# A nanobody against a bacterial HicB antitoxin

The nanobody covers a patch of strands, adjoining loops and neighbouring helical surface on a bacterial HicB family antitoxin, part of a type II toxin-antitoxin system. The patch includes several arginines, two acidic residues and a tyrosine.

Target sequence: MRNHDGSEGAKYTAVFERDESGAWNVHVPEVPGCRTYGRNLAQARRRLREALSLFIDDAEGVEVREDVRLPREARRAVRRSAEARRKADRSGEDARAATMNAVRELVEFGLGVRDAGELLGLSFQRVSQLAGTK

Starting nanobody: QVQLVESGGGLVQAGASLRLSCAASGSTASSDDGKMGWYRQAPGKQRELVAAIFLDNDETNYADSVKGRFTISRDRAKNMVYLQMNSLKPEDTAVYYCNFVIPGRGGIRESWGQGTQVTVSS

Modelled complex:
């Protein structure tokens, strides 16, 4: 679920497995007897933290890595989606920065917001908004 | 801590209906959390899910083989869970078990009834 930076060095692992009823069963292999279930992942995760509190003192603060058991193809698809979203987010940030710079340069050149909009593929209202940002 | 007693099984002809009941009793029988369900086991086969209901929101799930024919429901006030079985087929012949799973801080608690026989003749 999380990248390795968020879970590197975690002392505990929560293993989630879906059963026939559609419930998510979860247990912590490092803590025998610590197990529960939830109707969905969020509920199972919350209940696992509650169950863990019977075994360790700082259950709410301890780092727990999540191992959500999925078929191989589903796991690959989730990973591919996350990668694509990160790439799109980086590209979007770069595009916004480049567009703001272009608006600044075109305004310094003396173009009106309508001409700048034609060049950038933006509405003149959007160009005006960006020219006034910060 | 939860005791389950099934009733309503019997011998019926194909196409008939039956209603199974499961009475839950004990210290946590009235929990607003957990799941209840019906499982069945035919001779020589593994026990399989028939229907389940989640007690926190009444969401239900069914095995594909019974969708549209069987309905799980409950009476919260009486701590009862029902399985309405319509359009019964010989393939539905099995011992039907009620199951109750309650999450808790000390782990899950799972209870099973003794089972009730359903036999569907052609």
């Amino acid at each position: 679920m999380r990248n390795h930076d968020g879970s590197e060095g975690a002392k505990y692992t929560a293993v989630f497995e879906r059963d026939e009823s559609g419930a998510w069963n979860v247990h912590v292999p490092e803590v025998p007897g610590c197990r529960t279930y939830g109707r969905n992942l969020a509920q199972a995760r919350r209940r696992l933290r509650e169950a863990l509190s019977l075994f360790i003192d700082d259950a709410e603060g301890v780092e727990v890595r999540e191992d959500v058991r999925l078929p191989r193809e589903a796991r690959r698809a989730v990973r591919r989606s996350a990668e694509a979203r990160r790439k799109a987010d980086r590209s979007g940030e770069d595009a916004r920065a480049a567009t703001m710079n272009a608006v600044r340069e075109l305004v310094e050149f003396g173009l009106g917001v309508r001409d700048a909009g034609e060049l950038l593929g933006l509405s003149f209202q959007r160009v005006s908004q960006l020219a006034g940002t910060k | 801590q939860v005791q389950l007693v099934e009733s309503g099984g019997g011998l019926v002809q194909a196409g008939a209906s039956l209603r199974l009941s499961c009475a839950a009793s004990g210290s946590t029988a009235s929990s607003d959390d957990g799941k209840m369900g019906w499982y069945r086991q035919a001779p020589g086969k593994q026990r399989e899910l028939v229907a389940a209901i989640f007690l926190d929101n009444d969401e239900t799930n069914y095995a594909d083989s019974v969708k549209g024919r069987f309905t799980i429901s409950r009476d919260r006030a009486k701590n009862m869970v029902y399985l309405q079985m319509n359009s019964l087929k010989p393939e539905d012949t099995a011992v039907y078990y009620c199951n109750f799973v309650i999450p808790g801080r000390g782990g899950i608690r799972e209870s099973w009834g003794q089972g009730t026989q359903v036999t569907v003749s052609s």

Structures and outcomes here are computed, not measured: each effect on binding is a judgement of a predicted interface. Numbering runs sequentially along each chain, not by an antibody scheme. Every substitution is in the binder and is made on the reference, the best design so far.

## Round 1: histidine in place of Lys35, tyrosine in place of Asn57

Lys35 in CDR1 salt-bridges target Asp19 and hydrogen-bonds to target Ser21 and Tyr37; Asn57 in CDR2 rests against target Arg39. As a result of these substitutions, much predicted affinity is lost. No reliable binding pose emerges, perhaps partly because Asp19 loses its partner.

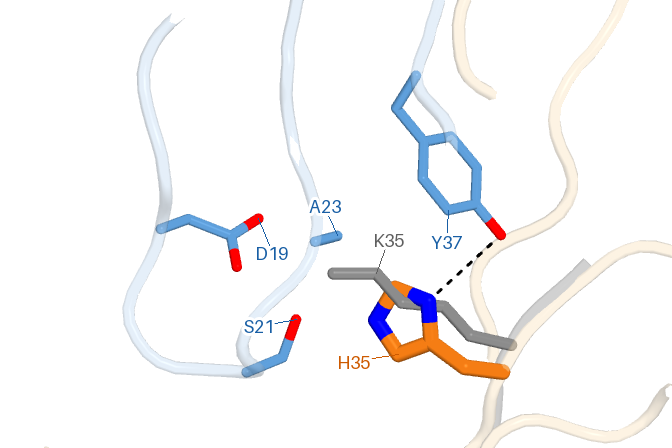
Histidine (orange) in place of Lys35 (gray), with target Asp19, Ser21 and Tyr37 in blue. In every panel, a dashed line is a polar contact in that particular model; some don't hold up in repeat predictions, and the text doesn't count them.

## Round 2: leucine in place of Phe54, isoleucine in place of Gly106

Phe54 in CDR2 lies against target Ala23, Tyr37 and Arg39, while Gly106 in CDR3 grazes target Leu54. Honestly, the modelled mutant looks like a long step backward. It cannot be placed with confidence, and either substitution could be responsible.

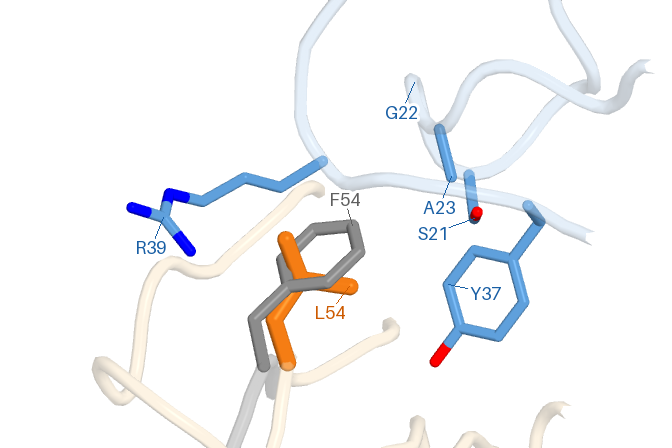
Leucine in place of Phe54, with target Ala23, Tyr37 and Arg39.

## Round 3: valine in place of Pro103

Pro103 in CDR3 sits against target Tyr37 and Arg47. Once valine is introduced, the predicted interaction weakens. Valine keeps only the Arg47 contact, so proline's ring probably fits this spot better.

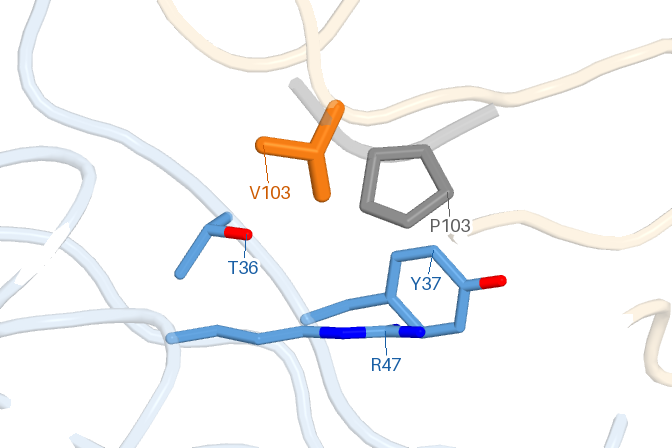
Valine in place of Pro103, with target Tyr37 and Arg47.

## Round 4: tryptophan in place of Phe54

Phe54 occupies the space between target Ala23, Tyr37 and Arg39. On this prediction, tryptophan would make binding weaker. The pose becomes uncertain, possibly because the double ring is too large.

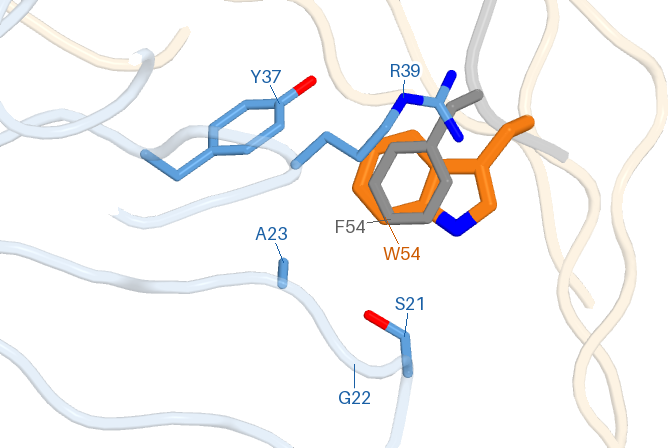
Tryptophan in place of Phe54, with target Ala23, Tyr37 and Arg39.

## Round 5: arginine in place of Val101

Val101 in CDR3 contacts only target Tyr37. The computed effect of arginine is favorable, and this variant becomes the reference. Arg101 salt-bridges target Asp19 and hydrogen-bonds to target Asn25 and, through backbone, Tyr37. Its reach and charge seem to outweigh the nearby positive charge of target Arg35 and the Tyr37 contacts lost by binder Gly34 and Phe54.

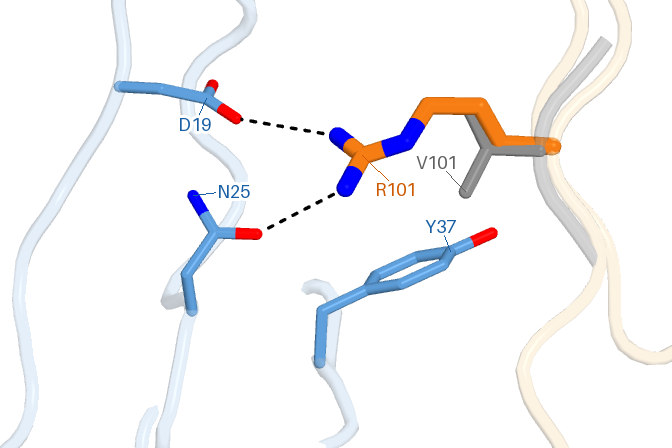
Arginine in place of Val101, with target Asp19, Asn25 and Tyr37.

## Round 6: tryptophan in place of Asn61, isoleucine in place of Pro103

Asn61 in CDR2 hydrogen-bonds to the backbone of target Ser21; Pro103 meets target Tyr37 and Arg47. This variant loses predicted affinity heavily. With no dependable pose, crowding by the larger side chains is only a guess.

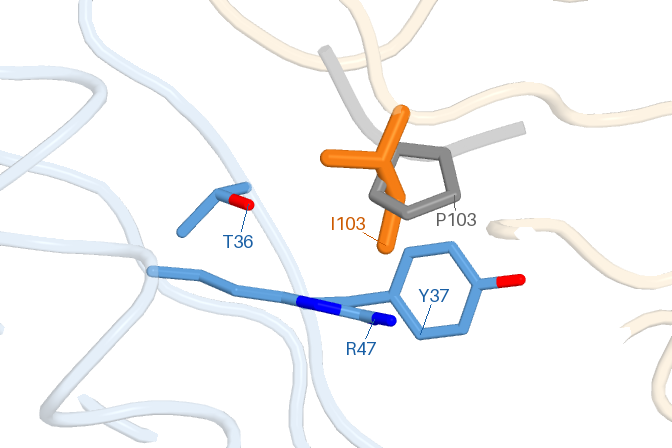
Isoleucine in place of Pro103, with target Tyr37 and Arg47.

## Round 7: threonine in place of Pro103, glutamate in place of Gly104

Pro103 leans on target Tyr37 and Arg47; Gly104 skims target Arg35, Thr36 and Ala51. As a result of the pair, predicted affinity is neither gained nor lost, and the reference stays. Thr103 keeps only Tyr37 and Glu104 finds no steady partner, but new backbone hydrogen bonds from binder Asp33 and Gly106 may compensate.

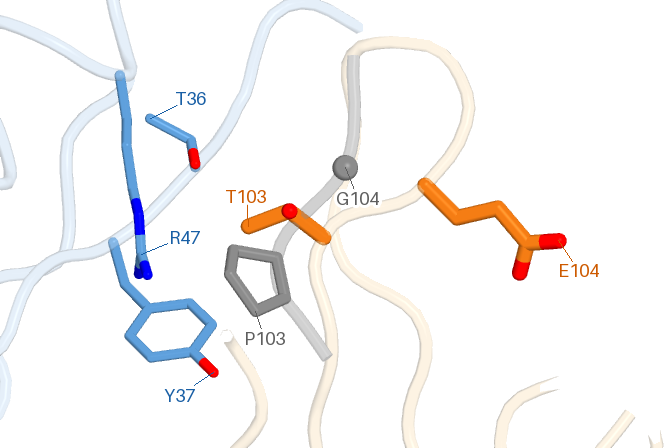
Threonine and glutamate in place of Pro103 and Gly104, with target Thr36, Tyr37 and Arg47.

## Round 8: leucine in place of Asp33, methionine in place of Ala52

Asp33 in CDR1 salt-bridges target Arg47, and Ala52 in CDR2 touches target Ser21. In the model, this mutant looks like a major setback. No convincing pose remains; the lost charge pair or bulk beside Ser21 could be why.

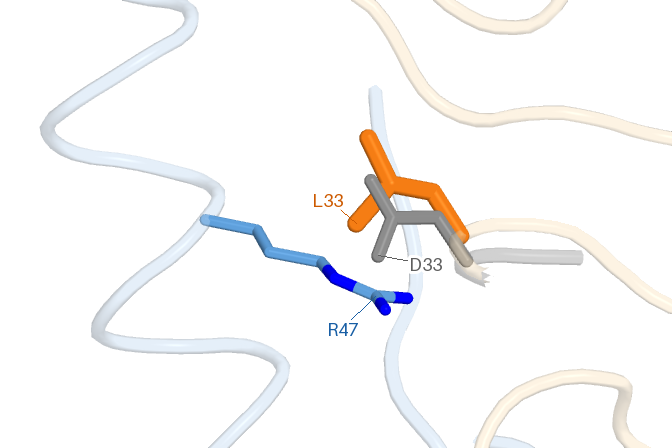
Leucine in place of Asp33, with target Arg47.

## Round 9: valine in place of Asp33, aspartate in place of Gly34

Asp33 pairs with target Arg47, while Gly34 brushes target Tyr37. Once both substitutions are introduced, the predicted interaction persists essentially unaltered, and neither is kept. Val33 makes no steady contact, but Asp34 takes over the salt bridge and hydrogen-bonds to Tyr37. Apparently either position can supply the acid.

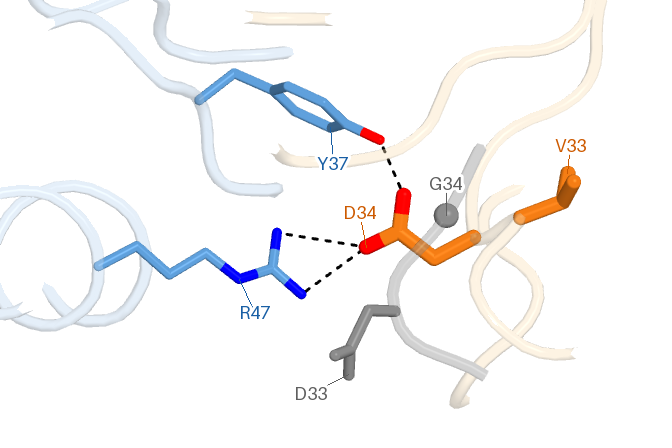
Valine and aspartate in place of Asp33 and Gly34, with target Tyr37 and Arg47.

## Round 10: asparagine in place of Asp56, arginine in place of Asn57

Asp56 in CDR2 salt-bridges target Arg39 and hydrogen-bonds to target Gln43; Asn57 also touches Arg39. On this prediction, the pair would make binding far weaker. The pose is unreliable, but turning a negative patch positive beside an arginine plausibly causes repulsion.

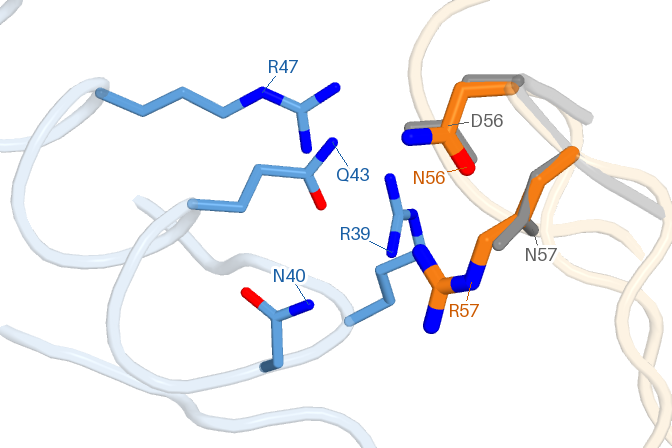
Asparagine and arginine in place of Asp56 and Asn57, laid onto the earlier design's pose, with target Arg39 and Gln43.

## Round 11: threonine in place of Gly107

Gly107 in CDR3 just reaches target Arg35. The computed effect of threonine is neutral, so the reference stands. Thr107 only grazes target Gly33 and Arg35, presumably too lightly to matter.

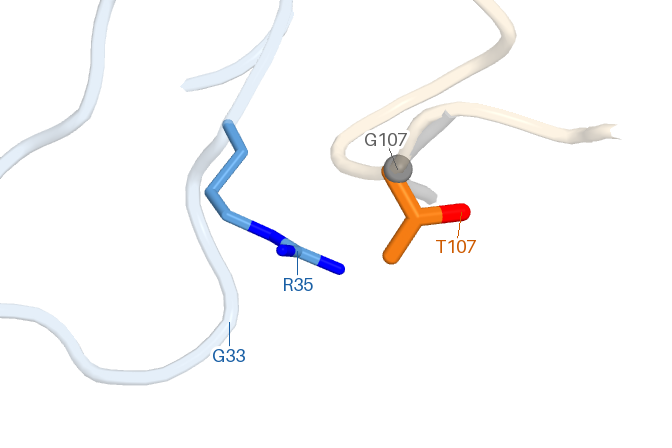
Threonine in place of Gly107, with target Gly33 and Arg35.

## Round 12: tyrosine in place of Arg101, methionine in place of Pro103

Arg101 engages target Asp19, Asn25 and Tyr37; Pro103 touches target Tyr37 and Arg47. This variant loses predicted affinity. Both new residues contact Tyr37, and Tyr101 still bonds to Asn25. However, position 101 gives up its salt bridge, position 103 leaves Arg47 and binder Asp56 releases target Gln43, any of which may contribute.

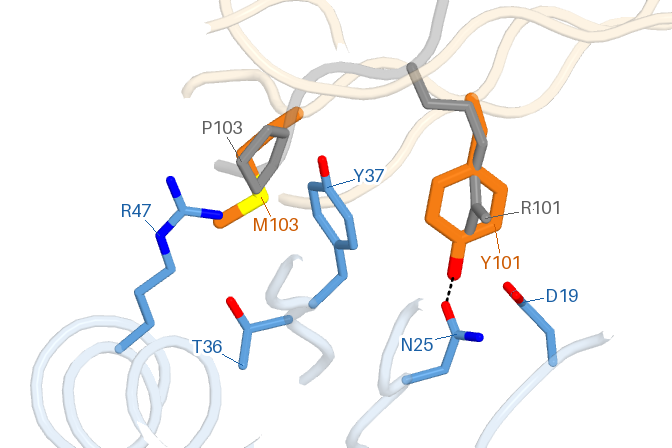
Tyrosine and methionine in place of Arg101 and Pro103, with target Asp19, Asn25, Tyr37 and Arg47.

## Round 13: glycine in place of Asp33, lysine in place of Gly107

Asp33 holds target Arg47 by a salt bridge and a backbone hydrogen bond; Gly107 skims target Arg35. As a result of these substitutions, predicted affinity is lost. Gly33 retains only the backbone bond and Lys107 makes little contact. The missing acid is a likely cause, though lysine near Arg35 may also cost something.

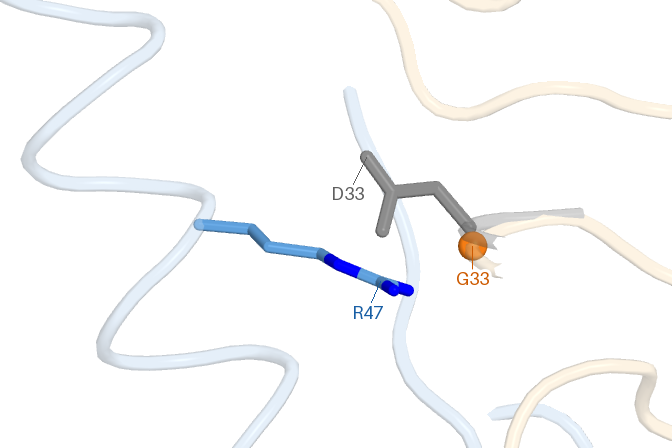
Glycine in place of Asp33, with target Arg47.

## Round 14: valine in place of Ile102, threonine in place of Gly107

In CDR3, Ile102 lightly touches target Tyr37, and Gly107 target Arg35. Honestly, the modelled mutant looks like an improvement, and it becomes the reference. Binder Gly106 and Thr107 now hydrogen-bond to Arg35, backbone to backbone, and binder Asp33 gains a backbone bond to Tyr37, although Arg101 stops packing against that tyrosine. Threonine alone is neutral in round 11, so valine, by itself or with threonine, may settle the loop against the target strand.

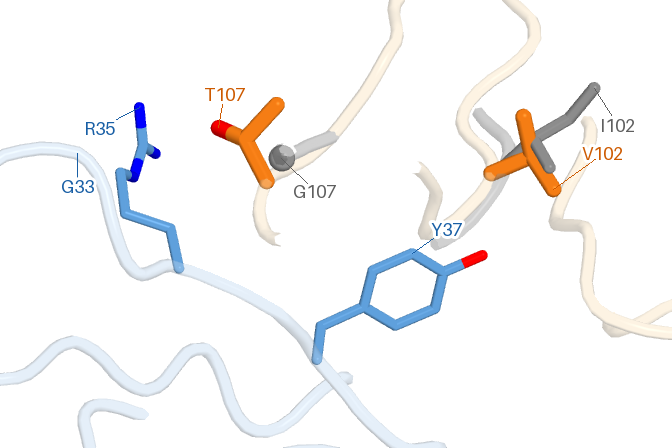
Valine and threonine in place of Ile102 and Gly107, with target Gly33, Arg35 and Tyr37.

## Round 15: glutamine in place of Asp56, tyrosine in place of Gly106

Asp56 engages target Arg39 and Gln43; Gly106 bonds to the backbone of target Arg35. Once these substitutions are introduced, the predicted interaction weakens sharply. There is no trustworthy pose to distinguish lost charge from added bulk.

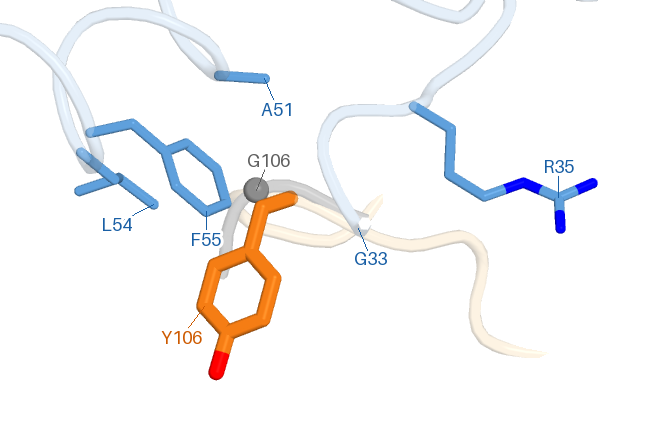
Tyrosine in place of Gly106, with target Arg35, Leu54 and Phe55.

## Round 16: leucine in place of both Thr28 and Lys35

Thr28 in CDR1 has no steady target contact, whereas Lys35 engages target Asp19, Ser21 and Tyr37. On this prediction, the leucines would make binding stronger, and both are carried forward. Leu28 stays off the interface, Leu35 keeps the Tyr37 contacts, and binder Arg101 picks up the hydrogen bond to Ser21. With arginine already serving Asp19, the lysine may be redundant, though neither leucine is tested alone.

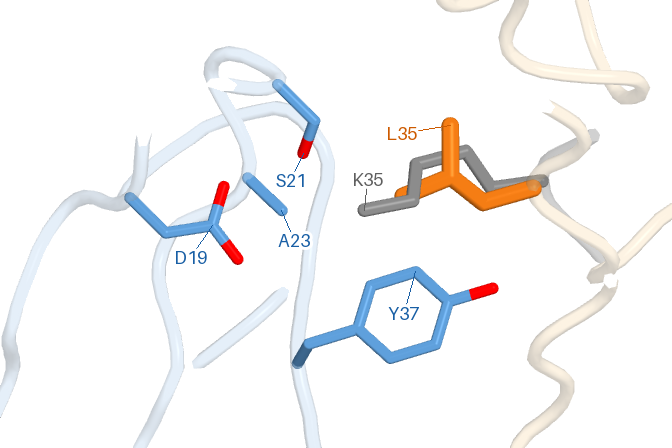
Leucine in place of Lys35, with target Asp19, Ser21 and Tyr37.

## Round 17: aspartate in place of Gly106, valine in place of Ile108

Gly106 bonds to the backbone of target Arg35, and Ile108 in CDR3 lies along target Arg35, Thr36 and Tyr37. The computed effect is unfavorable. Asp106 instead rests against target Leu54 and Phe55, probably poor company for a charge, and Val108 no longer reaches Arg35.

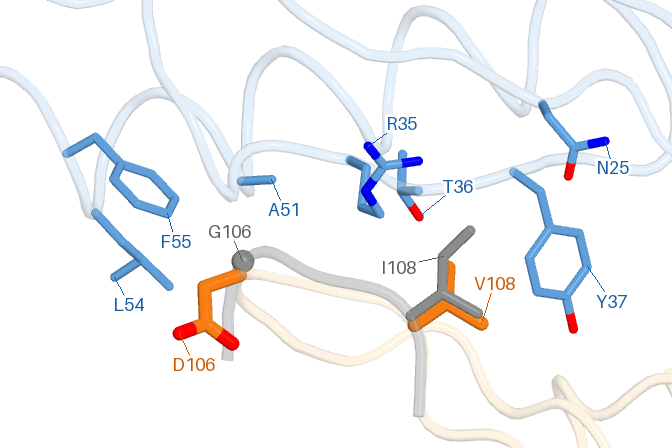
Aspartate and valine in place of Gly106 and Ile108, with target Arg35, Tyr37, Leu54 and Phe55.

## The final design and what this target wants

The best design comes from round 16 and carries Leu28, Leu35, Arg101, Val102 and Thr107. It is predicted to bind far better than the start, with moderate confidence in the modelled interface.

Final nanobody: QVQLVESGGGLVQAGASLRLSCAASGSLASSDDGLMGWYRQAPGKQRELVAAIFLDNDETNYADSVKGRFTISRDRAKNMVYLQMNSLKPEDTAVYYCNFRVPGRGTIRESWGQGTQVTVSS

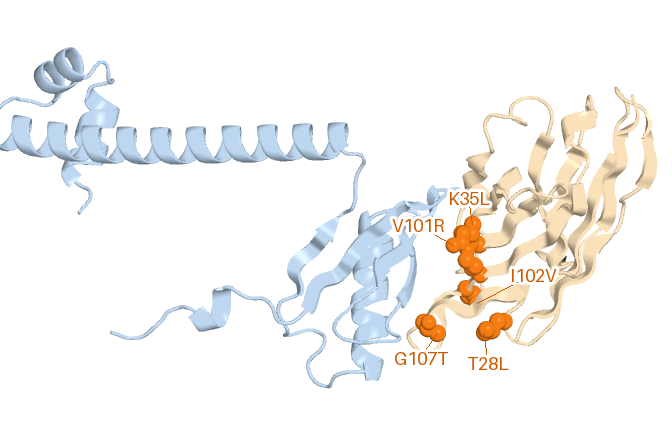
The final complex, with the target pale blue, the binder pale orange and the substituted side chains as orange spheres.

The predictions favor matching the target's charges: arginine at binder position 101 for target Asp19, an acid at 33 or 34 for target Arg47, and aspartate at 56 for target Arg39. With Arg101 present, leucine suffices at binder position 35.

They also favor snug packing, with binder Leu35, Pro103 and Ile108 around target Tyr37, and binder Phe54 against target Ala23 and Arg39. Binder Leu49, Ala52 and Asn61 cover target Ser21, while the backbone of binder Gly106 and Thr107 pairs with the target strand at Arg35.

On the binder, they argue directly against tryptophan at 54 and valine at 103. From paired substitutions only, they also discourage removing the acids outright or enlarging positions 52, 61 and 106.